Editing a minibinder against a DUF3237 domain-containing protein

The binder covers a patch of strands, loops and a short helix on a DUF3237 domain-containing protein from Rhizobiaceae. Exposed prolines and an isoleucine lie here among charged side chains, and the 89-residue helical binder meets them with three helices and a loop. All structures and binding effects described here are computed, and none is an experimental measurement.

Target sequence: MADAINSEFAFEIRAKVSKPLDFGAGRNGSRMVFRIIDGSVSGPKFEGRILPGGADYALVRADGVTVIEAHYVIQNIDGTCVYVKNKGLFIANKDAIDRMDRGDPVADEEVYFRAAPVFDAPDGPHSWLADRLFISTCRFSLDEVTIRVYTVL

Starting binder: MTKEEKLEKMEKKLDEFIEKLKNKGLFSEDELKGFKFFAKVLLKYPVFGSYYNGDYDKEYDEYLKLNIKDKNEFYDKFRKYHKEFLKLL

Modelled complex:
Amino acid sequence: MADAINSEFAFEIRAKVSKPLDFGAGRNGSRMVFRIIDGSVSGPKFEGRILPGGADYALVRADGVTVIEAHYVIQNIDGTCVYVKNKGLFIANKDAIDRMDRGDPVADEEVYFRAAPVFDAPDGPHSWLADRLFISTCRFSLDEVTIRVYTVL
Amino acid sequence: MTKEEKLEKMEKKLDEFIEKLKNKGLFSEDELKGFKFFAKVLLKYPVFGSYYNGDYDKEYDEYLKLNIKDKNEFYDKFRKYHKEFLKLL
């Protein structure tokens, strides 16, 4: 019976991000772009690195919710490249955000930082990444985003 | 030759190749252990991760304990020298 949602850990992505390009307030909210500089991927379903050139084109809505939309490439240790589109939500009060920016402790219940990454892999054994739904928990401290990716079973 | 005998021969060649890498001084001791782990998985499977069924759990856990100073540098060196190793098979 498939009445409950079950998940299985796949891999963790650790992304180093730039200081944001802050566009300021606009008609749709405040645009903030974080370049993705470098990073690694570690886990039983994927081991490798982030290739440079991606970014999170985040939007801070007027109500304070940040909409995440990151586009980047990860490369498996076997050489295979996979395109990642990670859409999510980040919600926290100003005090928690200030502590995160300083690398100070922030409790899990102070922050809602969740995403649903989508993967585009070439035909072959990695194609299963395009045949599953994924959810992730995300954490930010200083200049690093940690994304733990789970396969929805 | 059987599948098991073929794999054993390739693993022996991998051990010899690891010794060559050690003598070149391009990898730390822990990086050589990481190299051996991933190369052994890729002898058995065409890719890493997609055929994961738990059969290398212990080895992966040991790999996670290794002190690899710069993982991206390690990945780049792995890709380069793993290609060289494959030419010997």

Each candidate carries edits to the parent, the best binder so far.

The first candidate is P46S/N53Y. P46, in helix 2, grazes target P125, and loop residue N53 has no stable partner. In the prediction, the pair seems to help binding, and it is carried forward. S46 still only grazes P125, while Y53 lies against target K45, plausibly using its ring to cover the lysine's hydrocarbon stem. The pose also shifts, taking binder V47 off the target and bringing binder L42 and Y45 onto P125. Neither edit can be credited alone.

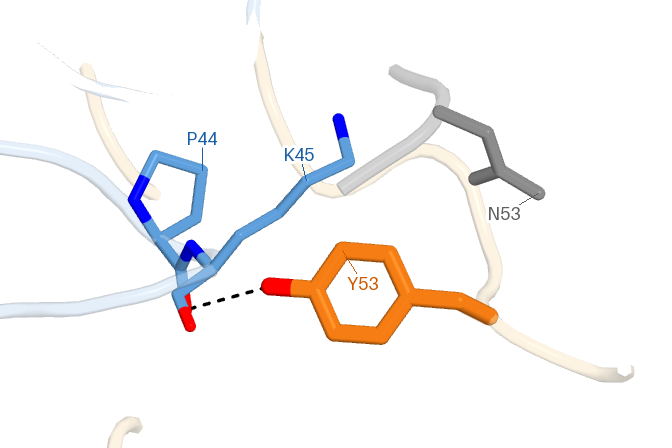
N53Y near target P44 and K45, with the old side chain gray, the new one orange and target residues blue. Throughout, dashed lines are the polar contacts of just the one model drawn; the description keeps to bonds found in a majority of the models.

Next is F38L/N72E. F38, in helix 2, rests on target E47 and I77, and N72, in helix 4, has a backbone hydrogen bond with target R49. For this pair, predicted binding is much lower. The binder has no reliable placement, so its contacts cannot be read. Leucine may cover I77 less fully than a ring does, although the longer side chain at 72 could also matter.

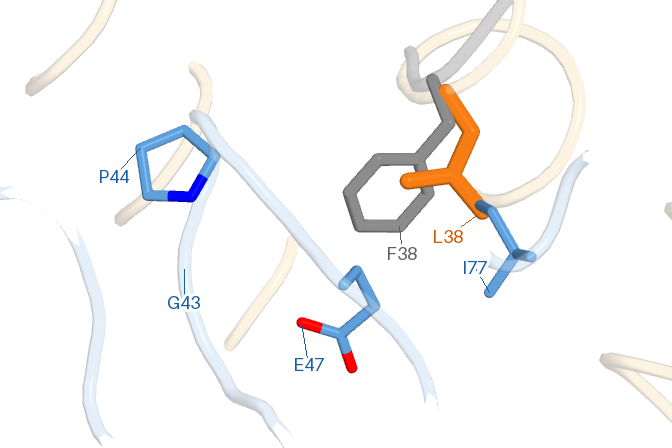
F38L near target E47 and I77.

S50D/R79I changes a loop serine that touches target S127 and W128 and hydrogen-bonds to D131, and a helix 4 arginine lying on target D78 and G79. The modelled complex is likely looser than the parent's. D50 has no lasting contact, and I79 keeps only G79. Repulsion from D131 is one possible cause, and a poor fit of branched isoleucine against the target loop is another.

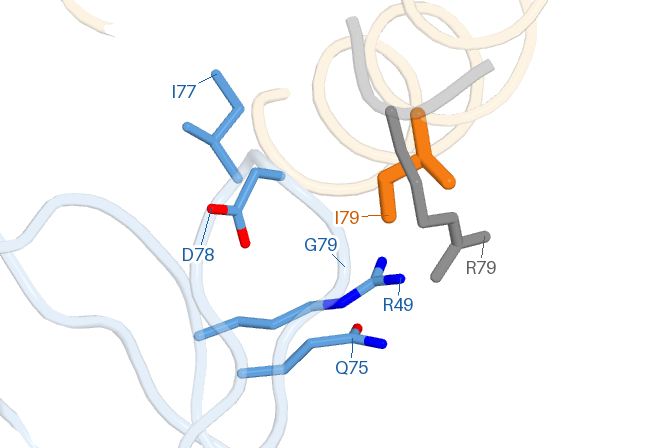
R79I near target I77, D78 and G79.

In F37N/Y75F, F37 of helix 2 only brushes target P44, whereas Y75 of helix 4 hydrogen-bonds to target E47 and covers E47, G48, R49 and I77. With these edits, the binder is expected to bind far less tightly. No dependable pose emerges. The missing hydroxyl could be responsible, or asparagine, a weak helix former, could unsettle helix 2.

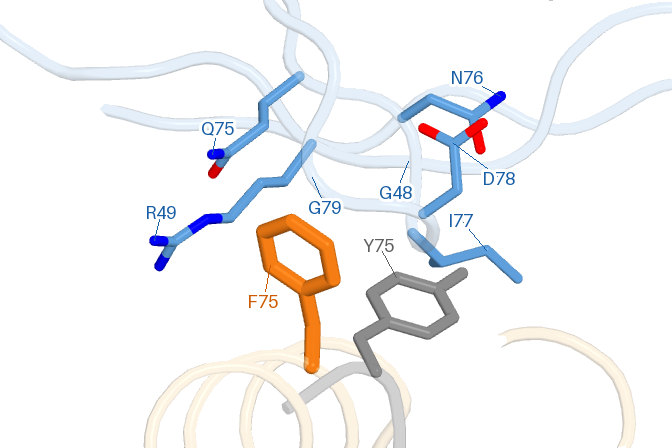
Y75F near target G48, R49 and I77.

F37H/Y60W replaces the same phenylalanine along with Y60 of helix 3, which sits on target G43, P44 and E47 and hydrogen-bonds to E47 and the G43 backbone. This combination seems to hurt predicted binding badly, and the docking is uncertain. Tryptophan is bulkier and lacks the hydroxyl, so it probably cannot reproduce those bonds. Histidine also makes position 37 more polar.

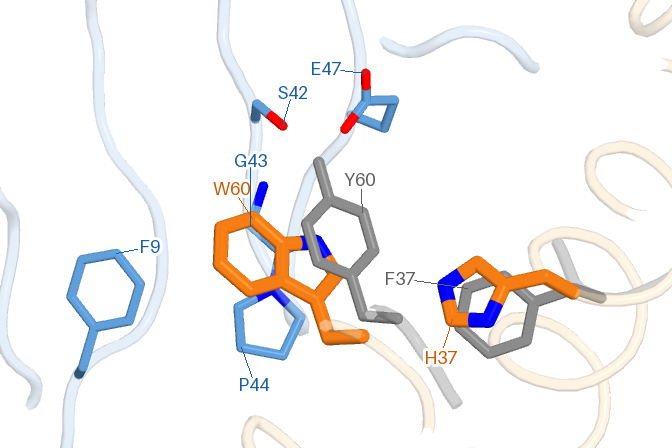
Y60W and F37H near target G43, P44 and E47.

D55N/R79A alters a loop aspartate with no regular partner and the arginine over target D78 and G79. Computed binding is higher, and this candidate becomes the parent. N55 hydrogen-bonds to target E8, while A79 touches D78 and forms a main-chain hydrogen bond with the backbone of target I77. Binder S50 gains a backbone bond with target R132. Removing a negative charge near E8 may ease repulsion, and the small alanine may let helix 4 approach more closely.

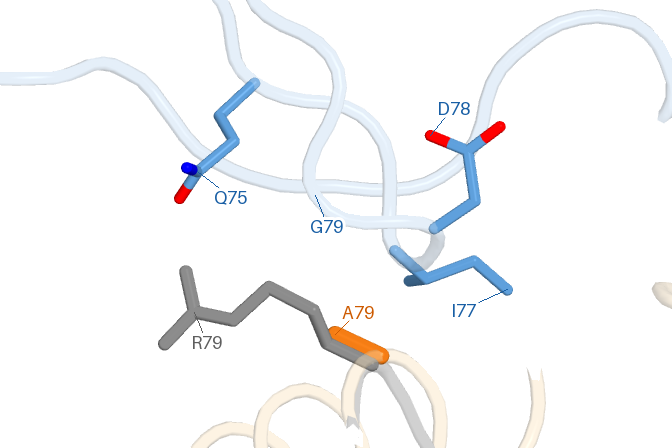
R79A near target I77, D78 and G79.

Y60Q/A79R exchanges the tyrosine on target G43, P44 and E47 and the alanine beside target I77 and D78. The predicted complex is likely far looser than the parent's, with no settled arrangement. Earlier parents dock with R79, so suspicion falls mainly on glutamine, which can hydrogen-bond but offers P44 no ring.

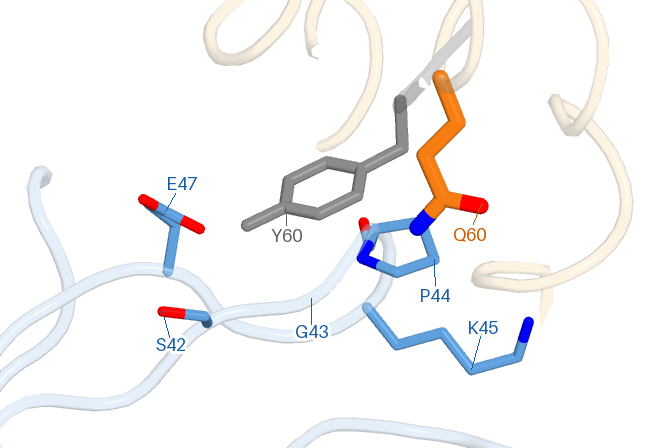
Y60Q near target G43, P44 and E47.

In F38I/K71E/A79S, F38 covers target E47 and I77, K71 of helix 4 skims E47, and A79 meets target I77 and D78. The binder is expected to bind much less tightly, and no trustworthy contacts are available. Isoleucine may substitute poorly for the flat ring, and glutamate may repel E47. The serine's share is unknown.

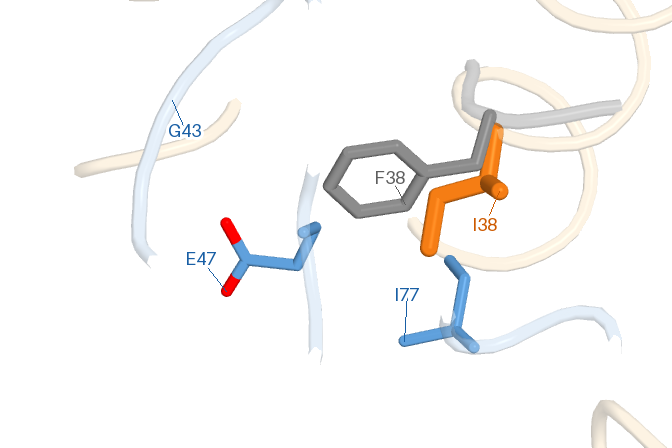
F38I near target G43, E47 and I77.

L42Y/Y45M/N55Y edits two helix 2 residues, L42 on target D78 and P125 and Y45 on target P125 and W128, plus the asparagine bonded to target E8. The set seems to hurt modelled binding. Y42 and M45 retain only P125, and Y55 merely brushes target E8 and P44. Binder Y51 reaches target R132, but binder S50 loses its bond there. The scattered losses probably outweigh that gain.

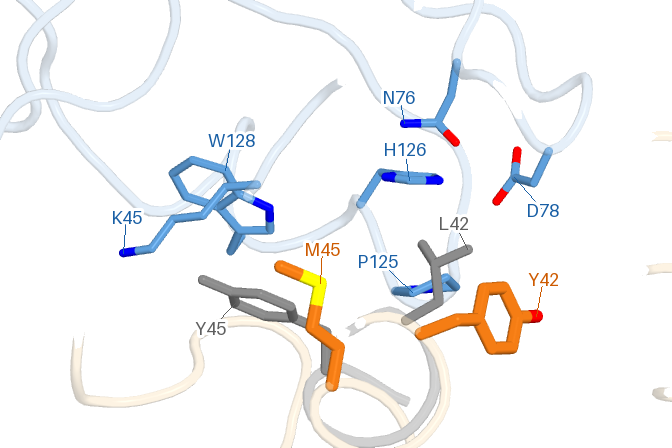
Y45M and L42Y near target D78, P125 and W128.

L42I/Y52L/F78L involves the leucine on target D78 and P125, a loop tyrosine grazing target R132, and a helix 4 phenylalanine on target I77 and D78. For this candidate, predicted binding is far lower. Its position is unresolved, but reshaping two side chains around D78 could spoil the fit over that loop.

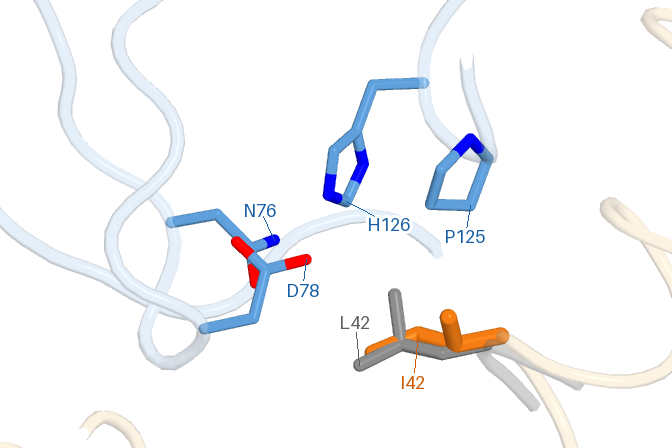
L42I near target D78, P125 and H126.

F38H/A79P changes the ring on target E47 and I77 and the alanine bonded to the I77 backbone. The computed complex is likely much looser than the parent's. H38 keeps the same neighbours, and P79 touches target D78 but loses the backbone bond. Binder Y60 also lets go of E47. Proline lacks an amide hydrogen and may distort helix 4, while polar histidine may suit I77 poorly.

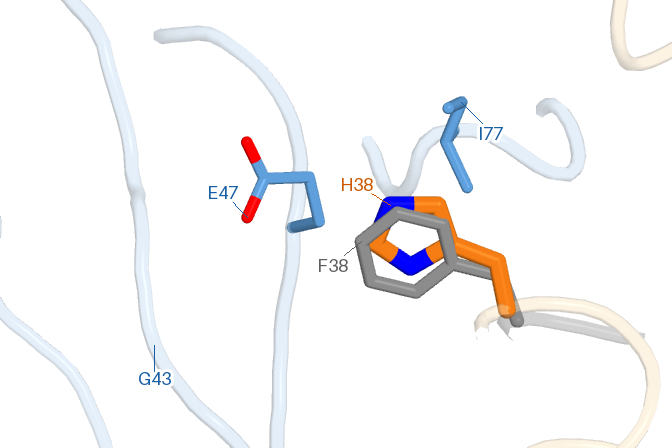
F38H near target G43, E47 and I77.

In D57W/Y60R/D76A, D57 of helix 3 lightly touches target P44, Y60 spans target G43, P44 and E47, and D76 of helix 4 forms a salt bridge with target R49. The binder is expected to bind far less tightly, and no convincing pose is found. Losing the tyrosine's fit and the charge pair together is a plausible cause, though the added tryptophan could contribute.

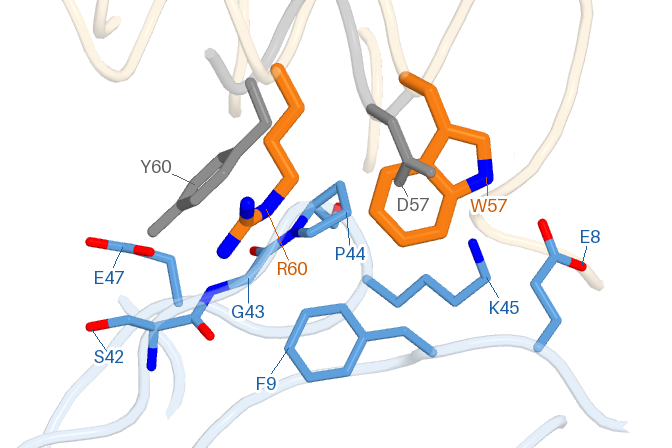
Y60R and D57W near target G43, P44 and E47.

S50D/Y75F changes the serine bonded to target D131 and R132 and the tyrosine bonded to target E47. The pair seems to matter little for predicted binding. F75 loses the hydrogen bond but preserves the ring's packing. D50 disengages, and binder Y45 and N55 lose target W128 and E8, respectively. The contacts do not explain why this costs so little. The result casts suspicion on R79I and F37N, the earlier companions of these edits, although the background differs. The parent stays.

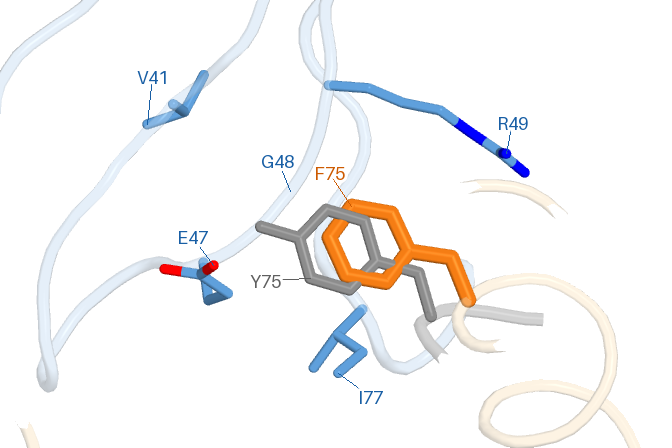
Y75F near target E47, G48, R49 and I77.

In M10L/K58E/N72D, M10 of helix 1 and K58 of helix 3 have no persistent target contact, and N72 has its backbone bond with target R49. Predicted binding is higher, and all three edits are kept. D72 retains that bond and adds a salt bridge to R49, while L10 and E58 stay off the target. Elsewhere, binder F37, S50 and Y51 engage target P44, S127 and R132, respectively. The new charge pair is the most direct explanation, but it is not tested alone.

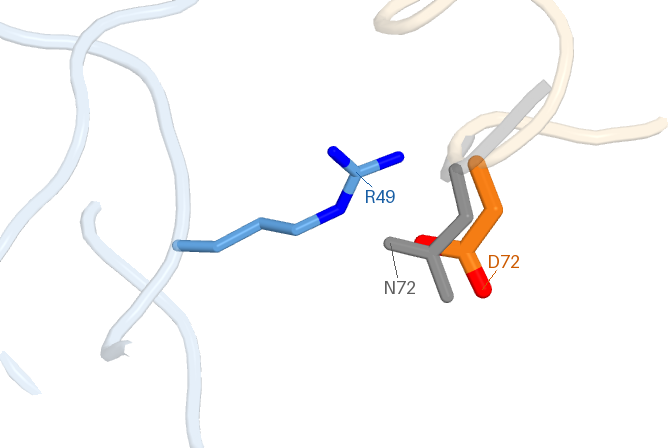
N72D beside target R49.

Y45V/D76W replaces the tyrosine on target P125 and W128 and an aspartate paired with target R49. The modelled complex is likely far looser than the parent's. V45 reaches only P125, W76 finds no stable partner, and the binder's loop loses contacts with target D131, R132 and T151. Valine is probably too short to reach W128, and tryptophan cannot supply the salt bridge.

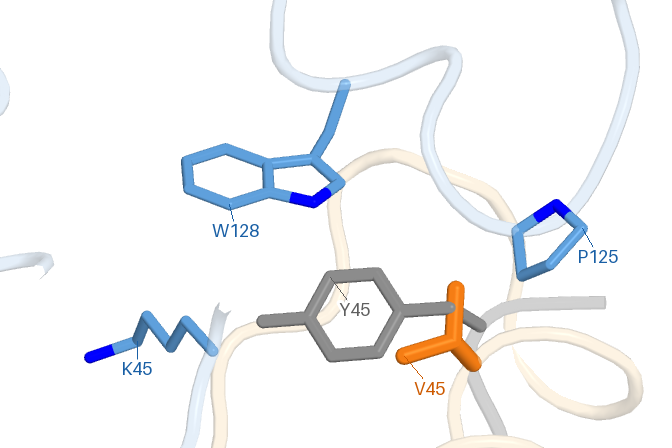
Y45V near target P125 and W128.

The best design overall carries M10L/P46S/N53Y/D55N/K58E/N72D/R79A and is predicted to bind far better than the start, with a confidently modelled interface.

Final binder: MTKEEKLEKLEKKLDEFIEKLKNKGLFSEDELKGFKFFAKVLLKYSVFGSYYYGNYDEEYDEYLKLNIKDKDEFYDKFAKYHKEFLKLL

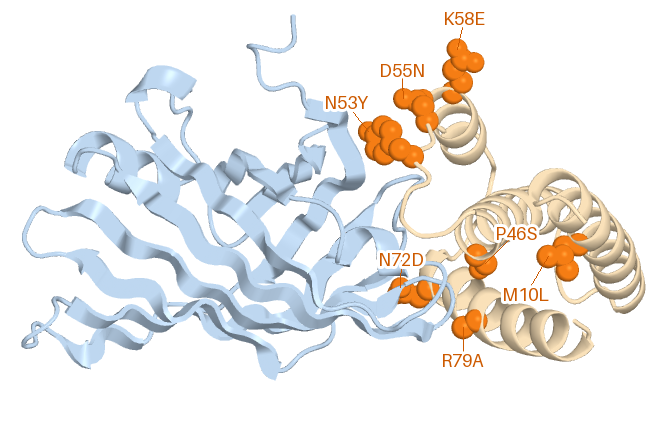
The whole final complex, with the target pale blue, the binder pale orange and side chains that differ from the start as orange spheres.

The predictions favor an aromatic core over target P44, E47 and I77, made of binder F38, Y60, F78 and a ring at 75, whose hydroxyl appears dispensable. Around it they favor aspartates at binder 72 and 76 facing target R49, a small alanine at 79 against the I77 loop, and binder L42 and Y45 over target P125, with the tyrosine reaching W128. In the binder's loop, they favor Y53 along target K45 and a neutral hydrogen-bonding residue at 55 beside target E8.

Because edits always come in groups, these preferences are inferences. With that caution, the predictions argue against replacing binder F38 or Y60, making 37 polar, reshaping 42, removing the ring at 45 or the charge at 76, and putting proline or a bulky side chain at 79.